Biochemist: This site mixes oily side chains with polar groups and exposed backbone, so a binder has to cover grease without stranding hydrogen-bonding partners. What are the molecules?

Structural biologist: The target is the acetolactate synthase small subunit from Flavobacterium, and the binder is a 70-residue helical miniprotein. Every structure and outcome here is a computer prediction, not a measurement.

Biochemist: The target sequence is: MAMKNQYTFTIYAENQVQLFQKITLIFSRKKINIESFNFSSCEVDPISRFTILITETYEIVQNLVPQIEKIIEVYKCFCNTNEEIVWKQIALFKVPTATIYEENLNSFLKKPNITAVSIERNYTVFQATGNEEEINDLVIKLSDFNLIEFAKSPRIALIKKSEGFAREISARERDKEEHFI

The starting binder is: HPELERKLKEAQKAAEKAYYKVMDHLRRTKKSGEENTPEGMMENFKLNQEFNEIFKRYYKLLIEYLEAQQ

Predicted starting complex, target first:
Amino acid sequence: MAMKNQYTFTIYAENQVQLFQKITLIFSRKKINIESFNFSSCEVDPISRFTILITETYEIVQNLVPQIEKIIEVYKCFCNTNEEIVWKQIALFKVPTATIYEENLNSFLKKPNITAVSIERNYTVFQATGNEEEINDLVIKLSDFNLIEFAKSPRIALIKKSEGFAREISARERDKEEHFI
Amino acid sequence: HPELERKLKEAQKAAEKAYYKVMDHLRRTKKSGEENTPEGMMENFKLNQEFNEIFKRYYKLLIEYLEAQQ
């Protein structure tokens, strides 16, 4: 029986609507469950970063990177195991400011991974960091209090051994310019 | 499978709309410098969360549709 592991895809590409559909089709034809799909900015314009989380066998995963890189808008695709990345979710939650004085909640909110980031007269916003399981447990626990609002990121990941994608993109763009000249 | 195809088209449009909302937010906050403020982060997280919920519904229908074509 082949072992399934979590894999994080990091895709650097030009932002176009057809790209979203092209990437989706590659995964859907193999019936791969996409656990999360995140869009973020990149330091090099007009490049966007897409982060996709799946759980599959290595055999299925190894064929995905070359297929994704055949998409014209894609500059580079990486696929990494959890050991090769630093990953987290970030959550923000809003509670009534008066609630922070309740003894049971107050001690919970003083945990080192929870920080107040906005304190207003009627509400206070906290930030929390953790893995997906820890953030899900936080949501469940807060449902027992006067939670006004909660939002969390998808998985956020950086590749441990990356030298910085900007260098690879710049070299690729110089090759294109030389061909035009 | 006209009912499945109709549901898929509706879900696809919803996913595309949610995708554009995320992309417009990223472009706007990058231009304004607000992407790392608490307000900017909260909006980004909500838009990404909304997109992922809509996308998962669309993606489930897409798989069902592809299976029905076999």

What does L26F do in the binder's first helix?

Structural biologist: It is predicted to be harmless. Leu26 rests against the target's Phe39 and Ser40, whereas phenylalanine meets Ser41. The ring seems to trade one contact for another, and we keep leucine.

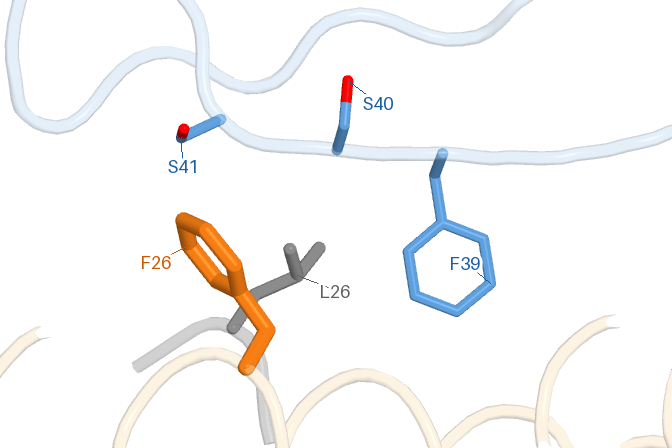
L26F beside target Phe39, Ser40 and Ser41, with the old side chain gray, the new one orange and target residues blue. In every panel, a dashed line is a polar contact in that particular model; the text goes by what most predictions agree on, which may be fewer bonds.

Biochemist: And Y59R, in the second helix?

Structural biologist: That is predicted to diminish binding sharply. Tyr59 packs against the target's Thr24, Phe27, Ser28, Ile32 and Ile34 and hydrogen bonds to the backbone there. Arginine yields no reliable pose, perhaps because this partly oily niche accommodates a charge poorly. Tyrosine stays.

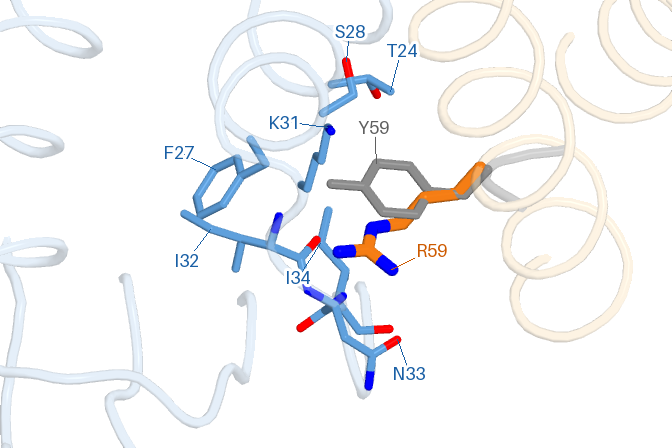
Y59R laid onto the earlier design's pose, near target Thr24, Phe27, Ser28, Ile32 and Ile34.

Biochemist: What about L62I, a turn further along?

Structural biologist: The computed effect is neutral. Leu62 leans on the target's Ser28, while isoleucine only grazes Thr24 and Ser28. Similar bulk may be enough here, but the change isn't adopted.

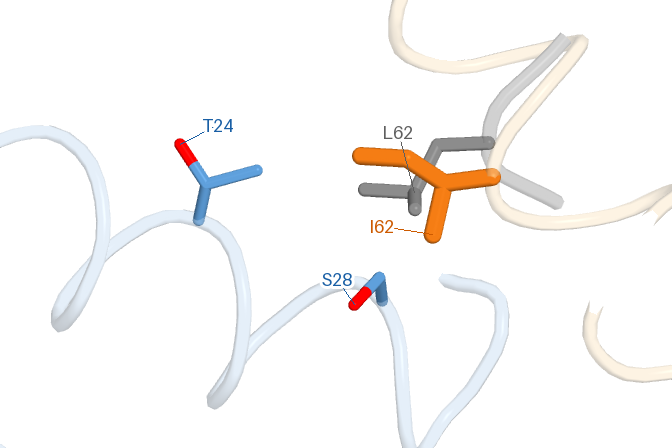
L62I with target Thr24 and Ser28.

Biochemist: How does F55A fare?

Structural biologist: It is computed to be highly unfavorable. Phe55, in the second helix, sits among the target's Phe20, Thr24, Ile34 and Phe37. Alanine reaches only the two phenylalanines, probably leaving a hydrophobic hollow underfilled. We retain the ring.

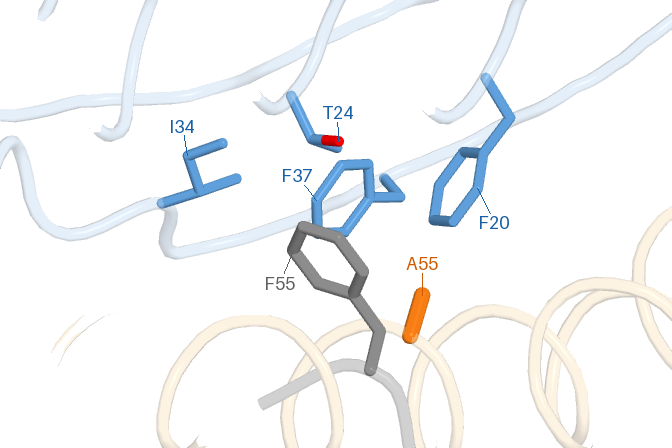
F55A among target Phe20, Thr24, Ile34 and Phe37.

Biochemist: What happens with E35D, in the binder's loop?

Structural biologist: The prediction is that it's harmless. The binder's Glu35 just brushes the target's Ser41, and the shorter aspartate makes no lasting contact. There was apparently little to lose, and the working design is unchanged.

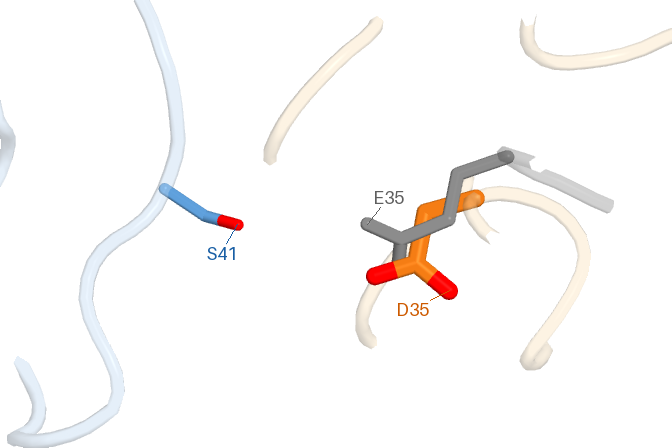
E35D near target Ser41.

Biochemist: And the candidate with K46H?

Structural biologist: This one is predicted to be harmful. Lys46, on the second helix, lies against the target's Glu149 and forms a salt bridge with it. Histidine, shorter and mostly uncharged, holds no steady contact. Reach and charge both seem to matter, so lysine remains.

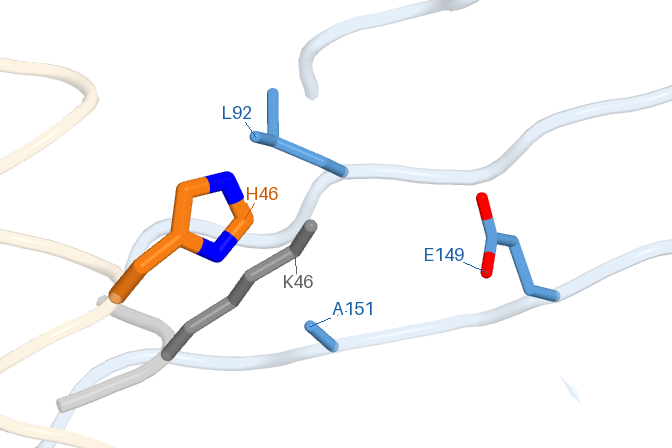
K46H with target Leu92, Glu149 and Ala151.

Biochemist: What about L66F, near the binder's C-terminus?

Structural biologist: Predicted binding is about the same. Leu66 touches the target's Ser28, and phenylalanine adds Leu25 and Arg29. However, the binder's Glu67 loses its salt bridge to the target's Lys31, which may offset the extra packing. We stay with leucine.

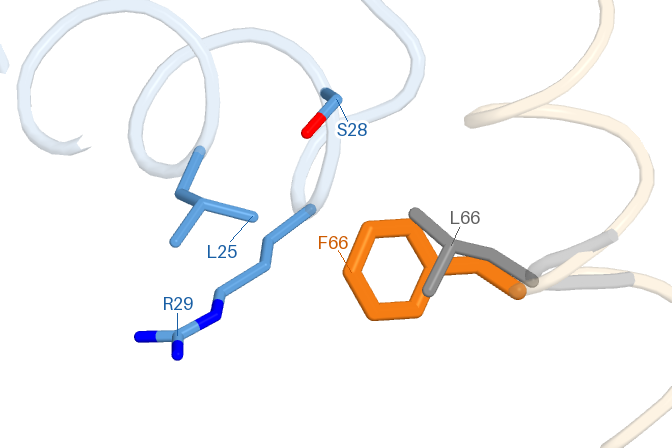
L66F against target Leu25, Ser28 and Arg29.

Biochemist: What does Y59A do?

Structural biologist: It is predicted to be very harmful, and we leave it behind. No dependable pose emerges. A methyl group presumably cannot replace tyrosine's packing or its hydrogen bonds to the backbone of target Phe27, Ser28 and Ile32.

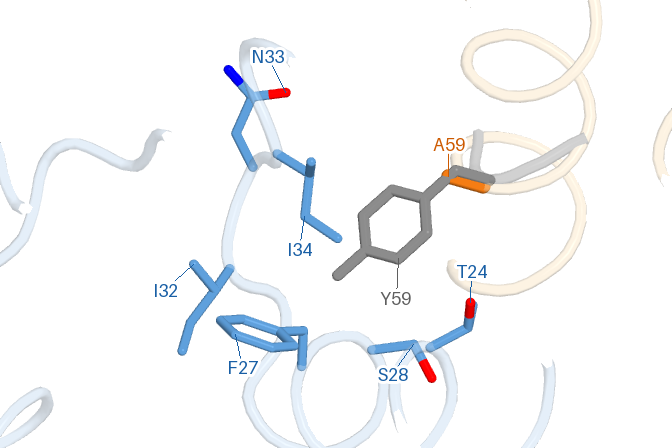
Y59A laid onto the earlier design's pose, near target Thr24, Phe27, Ser28, Ile32 and Ile34.

Biochemist: And Y19A, in the first helix?

Structural biologist: That change is predicted to boost binding, and it enters the working design. Tyr19 hydrogen bonds to the target's Asn15 and the backbone of Gln16, and packs against Phe20 and Phe39. Alanine gives up those bonds but still touches both rings. Meanwhile, binder Gln12 gains a hydrogen bond to target Gln21, and binder Met23 reaches target Val17. The smaller side chain may let the helix settle more comfortably.

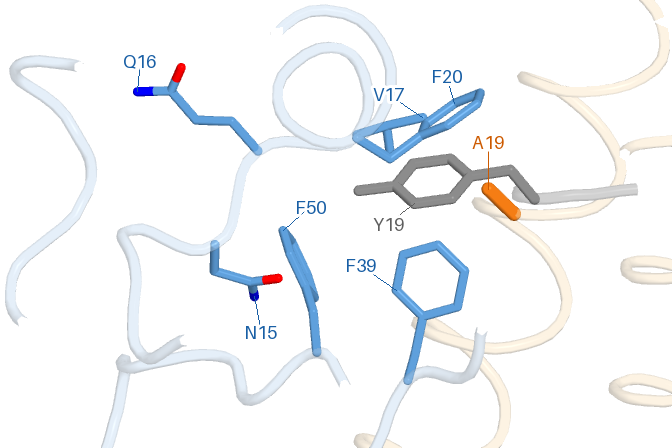
Y19A with target Asn15, Gln16, Val17, Phe20 and Phe39.

Biochemist: With Ala19 in place, what does Q12E do?

Structural biologist: It is computed to be neutral. Glutamine and glutamate both pack against the target's Gln21 and hydrogen bond to it. Either can accept a bond from that amide, which may explain the tie. Gln12 stays.

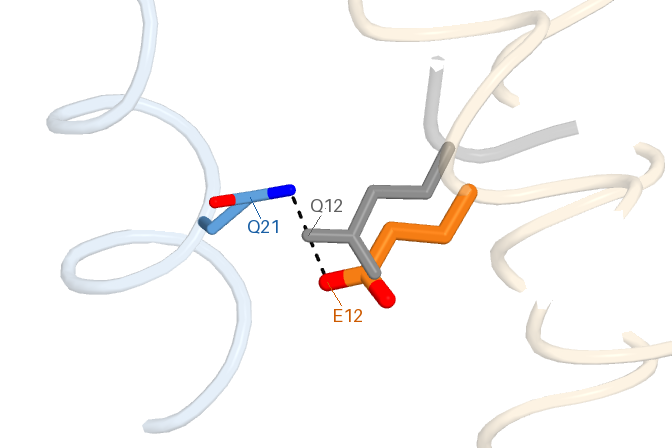
Q12E beside target Gln21.

Biochemist: How about M41R, early in the second helix?

Structural biologist: The candidate is computed to be unfavorable, so we keep methionine. Met41 skims the target's Ile90 and Gln127, and arginine skims only Gln127. Such light contacts explain little, though hydrogen bonds also vanish elsewhere, from binder Gln12 to target Gln21 and from binder Lys56 to the backbone of target Glu35.

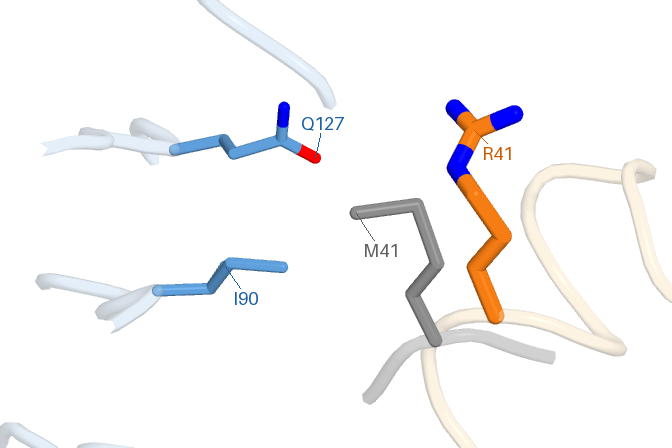
M41R near target Ile90 and Gln127.

Biochemist: What comes of Y59Q?

Structural biologist: It is predicted to be helpful, and joins Ala19 in the working design. Like tyrosine, glutamine packs against the target's Thr24 and Ile34 and bonds to the backbone of Ile32. It drops the backbone bonds to Phe27 and Ser28, but bonds to the Ser28 side chain and the Ile34 backbone. The binder's Tyr58 also comes to rest on target Phe20 and Thr24. Taken with arginine and alanine, this suggests the niche suits an uncharged side chain long enough to hydrogen bond with the backbone.

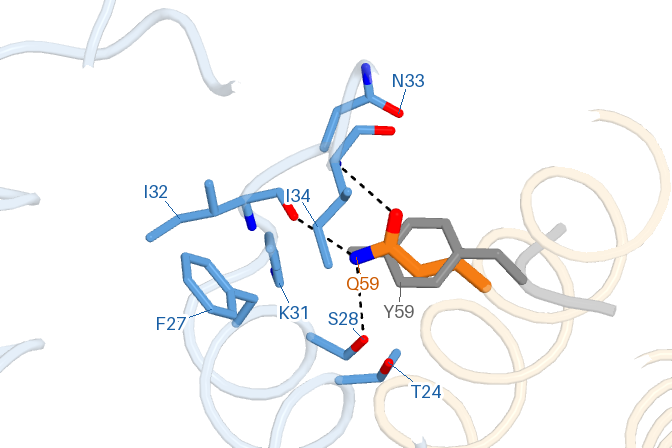
Y59Q with target Thr24, Phe27, Ser28, Ile32 and Ile34.

Biochemist: What does F55H do on that background?

Structural biologist: A large drop in binding is predicted, so Phe55 stays. The complex has no trustworthy pose. Histidine offers a ring, but a smaller, polar one, probably a poor match for the target's Phe20, Ile34 and Phe37.

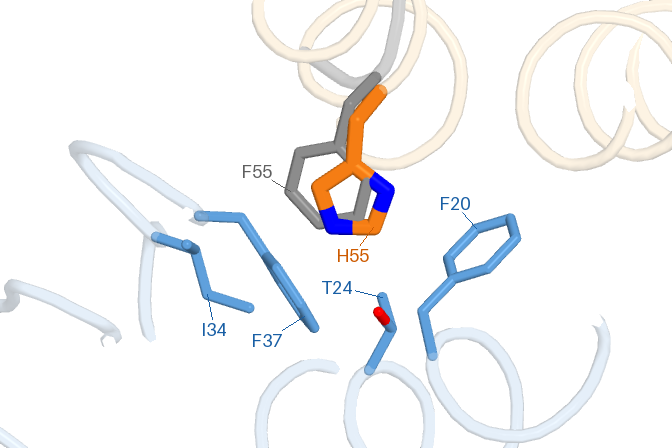
F55H laid onto the earlier design's pose, among target Phe20, Thr24, Ile34 and Phe37.

Biochemist: And F55N?

Structural biologist: That too is computed to be strongly unfavorable and is set aside. Again, no convincing pose appears. Asparagine would put an amide into the greasy hollow that phenylalanine fills. Together with alanine and histidine, it points to a need for nonpolar bulk.

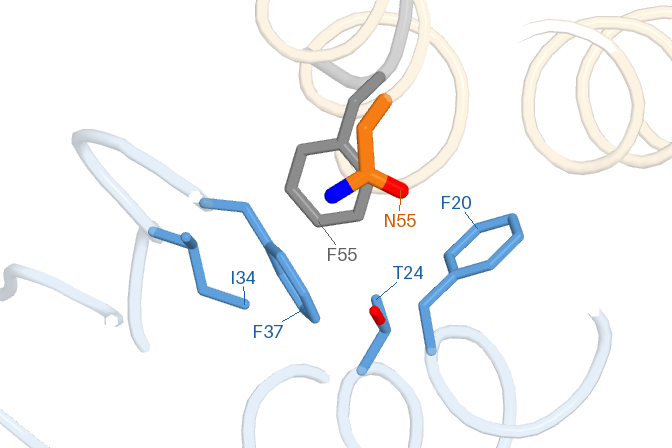
F55N laid onto the earlier design's pose, among target Phe20, Thr24, Ile34 and Phe37.

Biochemist: What about L62A?

Structural biologist: It is predicted to diminish binding greatly, and we keep leucine. In the working design, Leu62 packs against the target's Leu25 and Ser28, whereas alanine scarcely reaches Ser28. Binder Tyr58 also loses target Phe20 and Thr24, and binder Gln59 loses Thr24. Since isoleucine was tolerated earlier despite its light contacts, bulk here may help seat the neighboring residues.

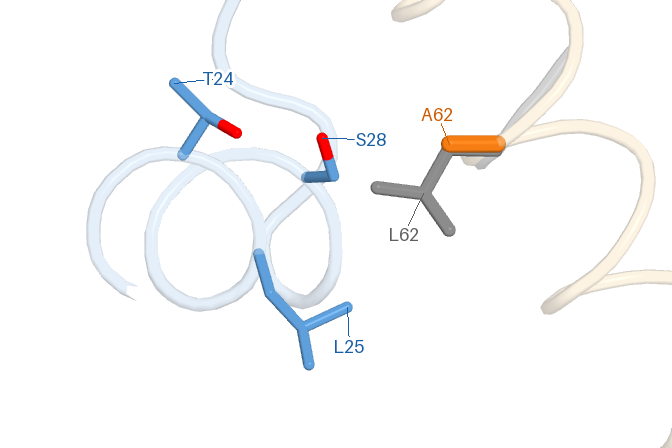
L62A with target Thr24, Leu25 and Ser28.

Biochemist: Which design comes out best overall?

Structural biologist: The one carrying Y19A and Y59Q. It is computed to be far more favorable than the start, with a confidently modelled interface. Its sequence is: HPELERKLKEAQKAAEKAAYKVMDHLRRTKKSGEENTPEGMMENFKLNQEFNEIFKRYQKLLIEYLEAQQ

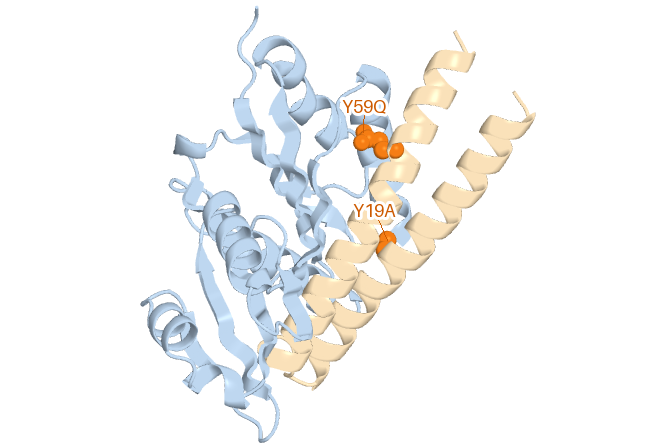
The whole final complex, with the target pale blue, the binder pale orange and the side chains that differ from the start as orange spheres.

Biochemist: So what does this target want from a binder?

Structural biologist: The predictions favor a second helix anchored by nonpolar bulk, with phenylalanine at binder position 55 and a leucine-sized side chain at 62. Position 59 does best with glutamine, an uncharged partner for the target's exposed backbone, and 46 prefers lysine facing the target's Glu149. On the first helix, small alanine suits position 19 better than tyrosine. Binder Phe45 and Phe51 also pack broadly, though their importance is untested.

Conservative changes at 12 and 35, or larger rings at 26 and 66, bring no predicted gain. The predictions argue against small or polar residues at 55, alanine at 59 or 62, arginine at 41 or 59, and histidine at 46.